Our target is a two-component transcriptional regulator of the LuxR family, from Anaeromyxobacter. The site we are looking at combines a largely hydrophobic helical surface with neighboring strands and loops, and several arginines and a lysine lie around it.

Here is the target sequence: MAIRAIAVEDDEAVSRLIAQVLTSHGFEVCGTAASGEEGVTLARRERPDVALVDLGLPKMSGEDVIATIRHELPKTACIALTAVDIPARVLAAMRAGASGYILKPFHAAELTRAVEDVLSGDAAPISPRAAKVLLSELRGDPPDQKAKDGPALSKRELEVLQLLVHGHTYADVAQALGIAEGTVQTYVKRIYEKMDVSTKAEAALLAVARGLVKP

And here is our starting design, a minibinder of 73 residues: MTREELEALARRANRDRRAQIAHFREHGEVDPAIFARYAEPIPGETPDEQFIRFLQKVGAAQLKTRRALADQQ

The predicted pose of the binder on its target:
């Protein structure tokens, strides 16, 4: 009788949060997967009622996971999870067969409501925040300022940030970009100011969450 | 419903979604003929609310059709 769910999410902290929220709400979490390939294998084995699929998966994309599940497990409903800064992915996920759409970060209530709504069969869940992003993309409005959260990073700042997110030291970044380590520190200070963060860990987490860099 | 009829419903839902997205991009509102296939209008509903509710209704219809096709396998 319990609703059976899986989560396909490469970020372990987000995956644990999903499992905790759903379990606390009385859903059965049949498993979690950190890659698209593992997610498809898990879905085949468990045949869940619902699959929560991150669109930002490495290698096999979340859209491909959704399309595969739609084809092989047509009774399984897929809810897409994404960062706020990728509005074109919302439409792609809908074309792939997603039955609902939620933006990260999400409140627990958004997640549990979406799972309940997709299974009611009356309407595919689209969270209010996802709806705003989609409408803005379709009307050609300027990007939602909440989704951007501050001034744009320069091309060089994005290069520095990307390397830091991948675990490179300041010395590694300096060598990779052909600049002095002191210059890397200057870029990092500017990045922190623009993103309104104080630490490397905060910057990395926020950058990945906003889709500014690949995790 | 027959398998052939369910497949036709699935194709129509796909066409309707694409057409409504295109119409909304161009006109800022739903095409009422397409909308009426999936929902009744609600008094006081804005064009944005109508479009989102259309996407929700066509999405639910698509999932229902996929499940029905699977049950006939």
């Amino acid at each position: 009788m319990a609703i059976r769910a899986i989560a396909v999410e490469d970020d372990e902290a987000v995956s644990r949060l999903i499992a905790q929220v759903l379990t606390s709400h009385g859903f059965e979490v049949c498993g979690t997967a950190a890659s698209g390939e593992e997610g498809v294998t898990l879905a085949r084995r468990e045949r869940p009622d619902v699959a929560l699929v991150d669109l930002g998966l490495p290698k096999m994309s979340g859209e491909d996971v959704i399309a595969t599940i739609r084809h092989e497990l047509p009774k399984t409903a897929c809810i897409a999870l994404t960062a706020v800064d990728i509005p074109a992915r919302v439409l792609a996920a809908m074309r792939a067969g997603a039955s609902g759409y939620i933006l990260k970060p999400f409140h627990a209530a958004e997640l549990t409501r979406a799972v309940e709504d997709v299974l009611s069969g009356d309407a595919a869940p689209i969270s209010p925040r996802a709806a705003k992003v989609l409408l803005s993309e379709l009307r050609g409005d300027p990007p939602d300022q909440k989704a951007k959260d501050g001034p744009a990073l320069s091309k060089r700042e994005l290069e520095v940030l990307q390397l830091l997110v991948h675990g490179h030291t300041y010395a590694d970044v300096a060598q990779a970009l052909g600049i002095a380590e002191g210059t890397v520190q200057t870029y990092v200070k500017r990045i922190y100011e623009k993103m309104d963060v104080s630490t490397k860990a905060e910057a990395a987490l926020l950058a990945v969450a906003r889709g500014l860099v690949k995790p | 419903m027959t398998r052939e009829e369910l497949e036709a419903l699935a194709r129509r839902a796909n066409r309707d979604r694409r057409a409504q997205i295109a119409h909304f991009r161009e006109h800022g509102e739903v095409d009422p003929a397409i909308f009426a296939r999936y929902a009744e209008p609600i008094p006081g509903e804005t064009p944005d609310e109508q479009f989102i509710r259309f996407l929700q209704k066509v999405g639910a219809a698509q999932l229902k059709t996929r499940r029905a096709l699977a049950d006939q396998q």

All structures and effects on binding are computed, and none has been tested by experiment.

Most of the starting interface comes from the binder's third helix. Its Phe51, Ile52 and Leu55 meet hydrophobic target residues, Gln56 and Lys57 hydrogen-bond to the backbone of a target loop, and Asp48 and Asp71 form salt bridges at either end. The first helix adds contacts alongside. We compare each variant with the template, meaning the best design so far.

We begin with I52L, which is predicted to bind far worse. In the template, Ile52 of the third helix rests against the target's Ala131 and Leu135. With leucine, the binder cannot be placed reliably, so we have no new contacts to inspect. The two side chains are the same size but branch at different carbons, which suggests that shape matters here.

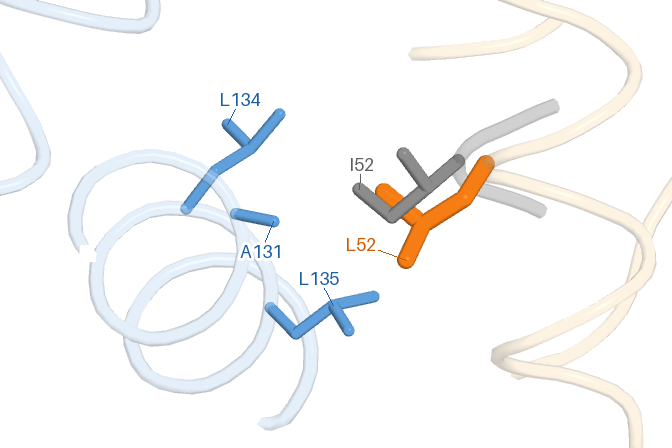
I52L is shown with the old side chain in gray, the new one in orange, and the target's Ala131, Leu134 and Leu135 in blue. These views use one predicted model apiece and draw its polar contacts as dashes; the description keeps to bonds found in a majority of the models.

At the same position, I52W is strongly disfavored by the calculation. Again, no trustworthy arrangement of the complex emerges. The bulky indole may not fit where isoleucine meets the target's Ala131 and Leu135, although that remains an inference. We keep Ile52.

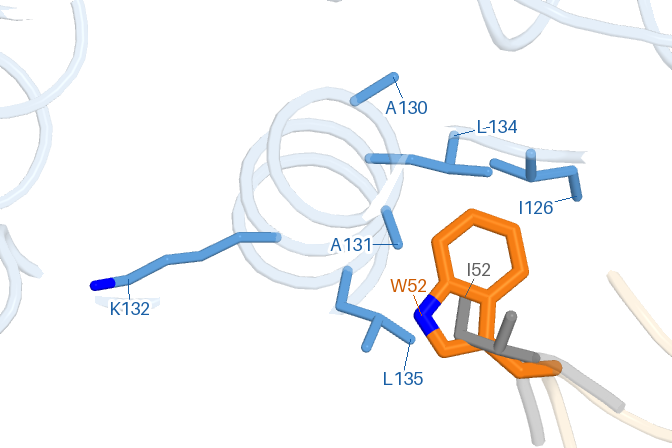
I52W is shown among target residues including Ile126, Ala131, Leu134 and Leu135.

Moving to the first helix, R18E gives a far better predicted binder. The binder's Arg18 has no steady partner, whereas Glu18 forms a salt bridge with the target's Arg95. Next door, binder Arg17 gains contact with target Met94. The likely explanation is that a positive charge near a target arginine has become a complementary negative one. This variant becomes the template.

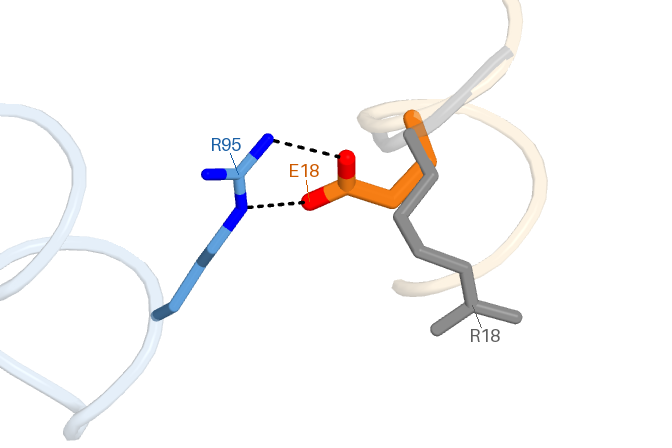
R18E is shown with the target's Arg95.

On that template, I21V leaves predicted binding about the same. The binder's Ile21 only grazes the target's Leu91, Arg95 and Leu138, while valine settles against Leu91. The extra carbon of isoleucine seems to contribute little, and the template stays as it is.

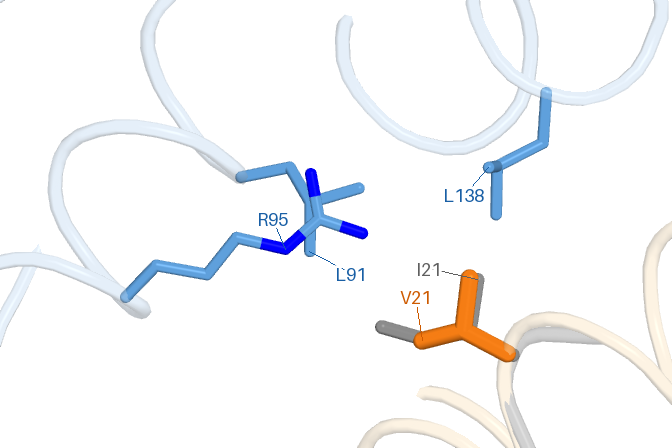
I21V is shown with the target's Leu91, Arg95 and Leu138.

A13I is neither favored nor disfavored by the calculation. The first helix makes no lasting target contact from this position, with alanine or with isoleucine, so the added hydrophobic surface apparently has nothing to meet. Ala13 remains.

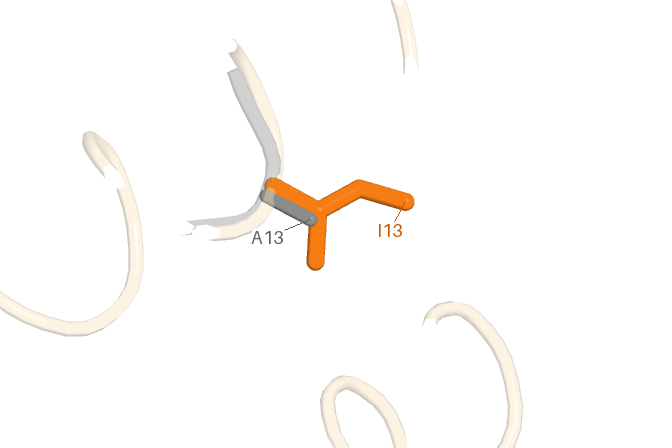
A13I is shown with no target residue close enough to be drawn.

Back on the third helix, G59I is predicted to bind better. Gly59, having no side chain, only brushes the target's Ala124. Isoleucine lies against Met94, Ser99 and Ala124, and probably fills space that glycine leaves empty. Elsewhere, binder Arg25 gains a hydrogen bond to the backbone of target Leu138, while binder Arg17 comes near the like-charged target Arg95. We carry this change forward, making the template R18E+G59I.

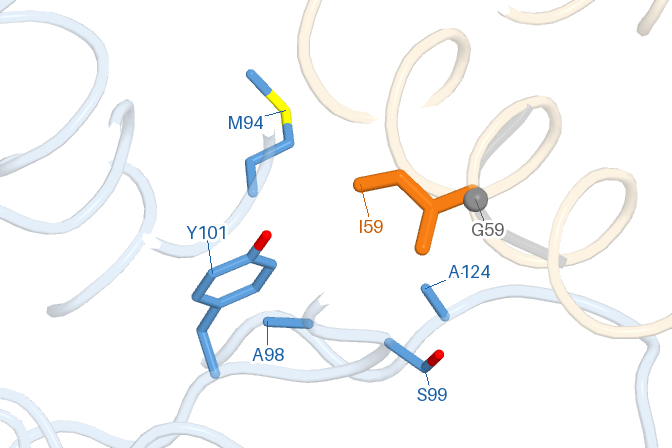
G59I is shown with the target's Met94, Ala98, Ser99, Tyr101 and Ala124.

With I52V, predicted binding is essentially unchanged. Valine keeps both of isoleucine's contacts, with the target's Ala131 and Leu135. Compare this with leucine and tryptophan: only valine shares isoleucine's branch at the beta carbon, so the position seems to suit a compact, beta-branched side chain. The template retains Ile52.

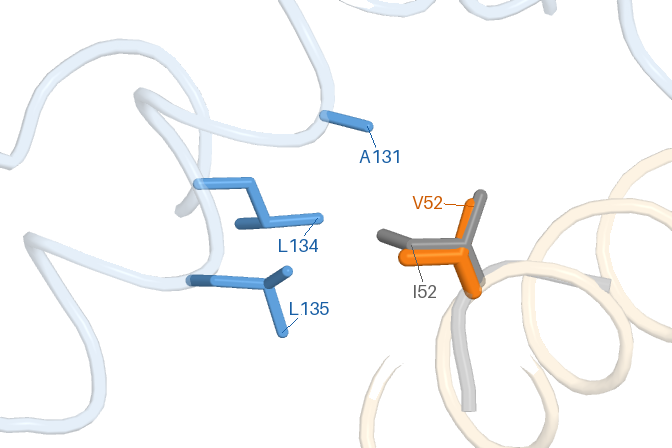
I52V is shown with the target's Ala131, Leu134 and Leu135.

Near the end of the third helix, A70G is predicted to bind about as well as the template. The binder's Ala70 sits against the target's Pro74 and Lys75, which glycine scarcely reaches. Other contacts shift, including a new hydrogen bond from binder Arg66 to target Ser99, and these may offset the missing methyl group. We keep alanine.

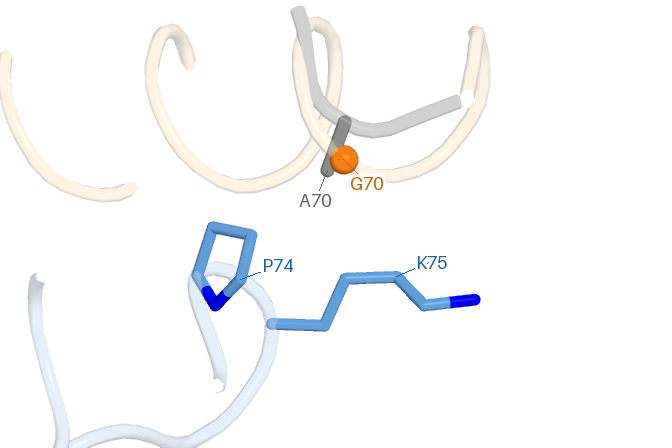
A70G is shown with the target's Pro74 and Lys75.

R25I makes no appreciable difference to the prediction. Arg25, on the binder's first helix, touches the target's Leu138 and hydrogen-bonds to its backbone, but also lies near the target's positive Arg95. Isoleucine keeps the Leu138 contact while shedding both the bond and the repulsion. Those effects may cancel, and the change is not carried forward.

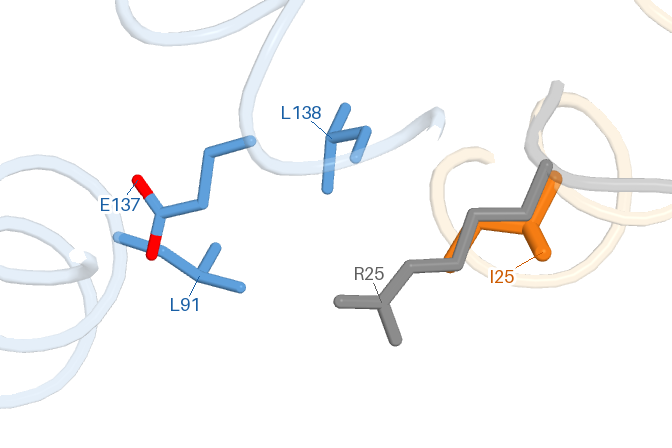
R25I is shown with the target's Leu91, Glu137 and Leu138.

I21V comes up again, now alongside Ile59, and the calculation is indifferent to it. Both isoleucine and valine make only glancing contact with the target's Leu91, Met94, Arg95 and Leu138. The two look interchangeable in both backgrounds, and Ile21 stays.

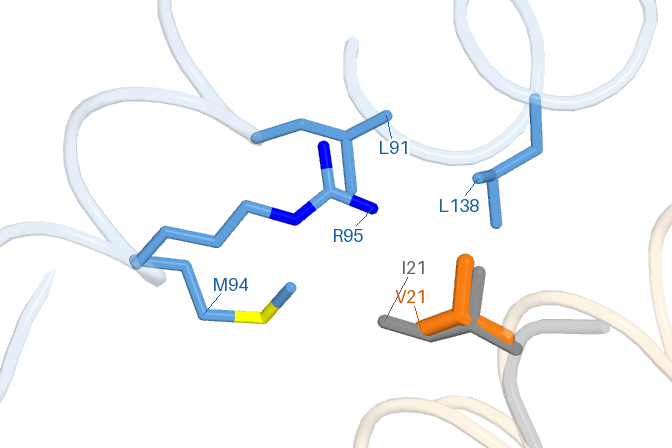
I21V is shown with the target's Leu91, Met94, Arg95 and Leu138.

R25Q is about as good a predicted binder as the template. Glutamine preserves arginine's contact and backbone hydrogen bond with the target's Leu138, without placing a charge near Arg95. You might expect a gain from that, and the contacts do not explain its absence. Taken with R25I, it suggests that neither the bond nor the repulsion counts for much. Arg25 remains.

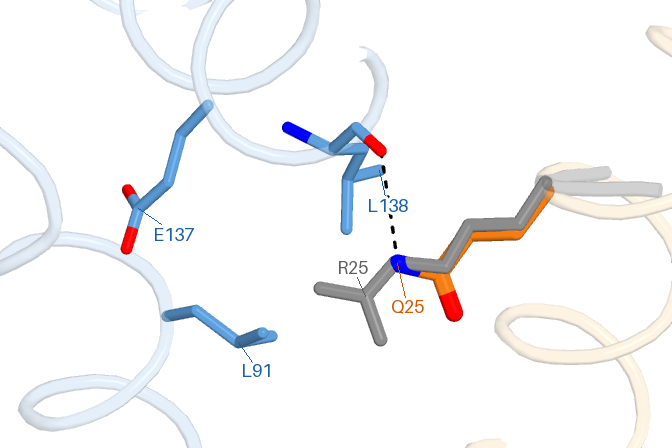
R25Q is shown with the target's Leu91, Glu137 and Leu138.

L63Q, on the third helix, is predicted to bind worse. Leucine rests on the target's Ala77. Glutamine still touches it and adds hydrogen bonds to the target's Arg70 and Ser99, while binder Lys64 gains a salt bridge with target Asp122. However, the binder's Arg25 and Arg66 lose their hydrogen bonds to the target backbone. The new polar contacts may not repay those losses and the cost of removing an amide from water, so we keep Leu63.

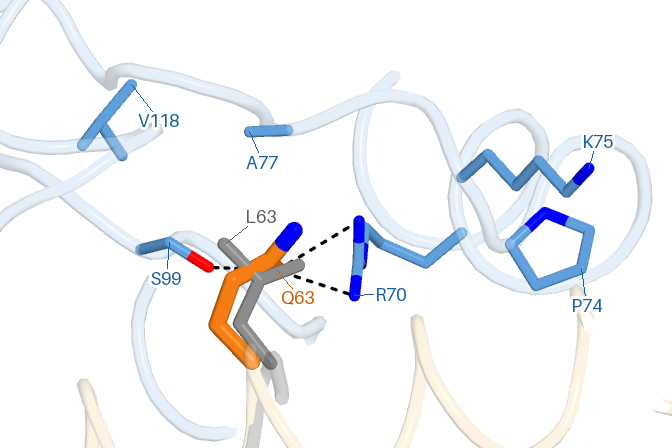
L63Q is shown among target residues including Arg70, Ala77, Ser99 and Val118.

I59E is disfavored by the calculation. Where isoleucine meets the target's Met94, Ser99 and Ala124, glutamate retains only Met94 and finds no salt bridge. A carboxylate probably fits poorly into this uncharged patch, unlike Glu18 of the binder, which has a positive partner. Ile59 stays.

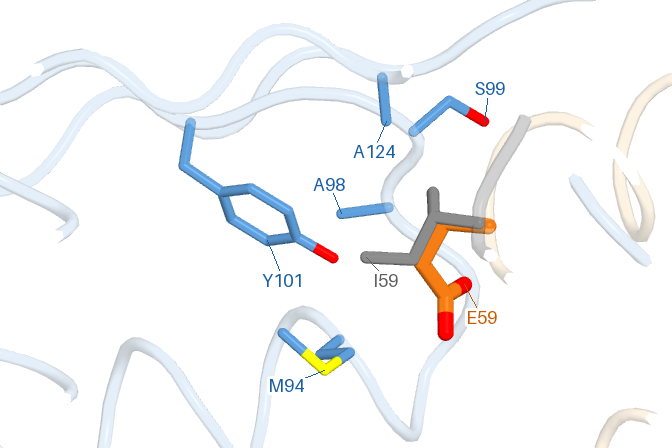
I59E is shown with the target's Met94, Ala98, Ser99, Tyr101 and Ala124.

A70N gives a poorer predicted binder. Asparagine contacts the target's Pro74 and Lys75, as alanine does, but binder Arg66 loses its contact with target Arg70 and its hydrogen bond to the Pro74 backbone. Since glycine is tolerated, the larger, polar side chain may be nudging this end of the helix out of position. The binder's Ala70 is retained.

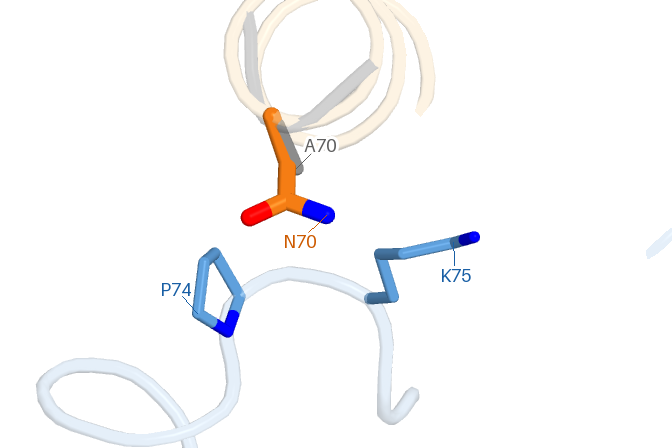
A70N is shown with the target's Pro74 and Lys75, with the old binder laid onto the new pose.

I59F is predicted to bind worse than the template. The ring keeps isoleucine's contacts with the target's Met94 and Ala124 but trades Ser99 for Ile126, and binder Arg25 loses its backbone hydrogen bond to target Leu138. Hydrophobicity alone seems insufficient, and a large, flat ring may fit this space less well than isoleucine.

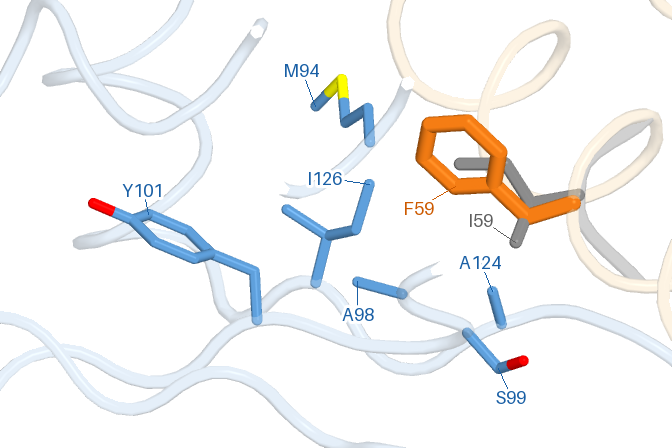
I59F is shown among target residues including Met94, Ser99, Ala124 and Ile126.

The best design overall is therefore R18E+G59I. It is predicted to bind far better than the start, and its interface is modeled with confidence.

Here is its sequence: MTREELEALARRANRDREAQIAHFREHGEVDPAIFARYAEPIPGETPDEQFIRFLQKVIAAQLKTRRALADQQ

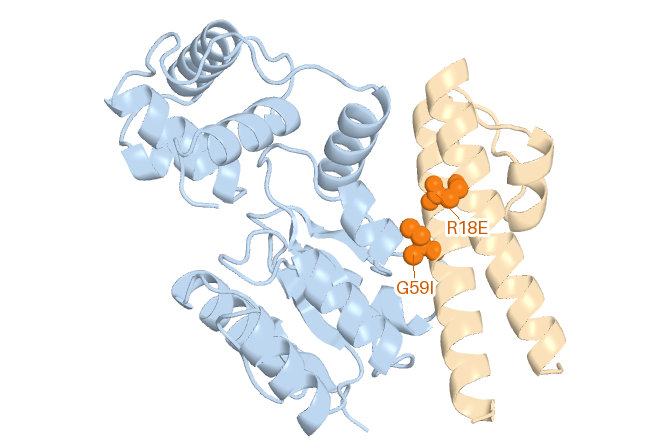
The whole final complex is shown with the target in pale blue, the binder in pale orange, and the side chains of R18E+G59I as orange spheres.

So what does this target want from a binder? The predictions favor a negative charge at binder position 18, opposite the target's Arg95, and a well-fitted hydrophobic face on the third helix. That means isoleucine or valine at 52, isoleucine at 59, leucine at 63, and a small residue, alanine or glycine, at 70. The modeled interface also uses the binder's Phe24, Phe51 and Leu55 for hydrophobic contact, Gln56, Lys57, Arg66 and Arg67 for hydrogen bonds to the target backbone, and Asp48 and Asp71 for salt bridges, although no variant tests these positions.

Binder positions 13, 21 and 25 accept the changes tried without a predicted gain. The predictions argue against arginine at 18, leucine or tryptophan at 52, glycine, glutamate or phenylalanine at 59, and putting glutamine at 63 or asparagine at 70.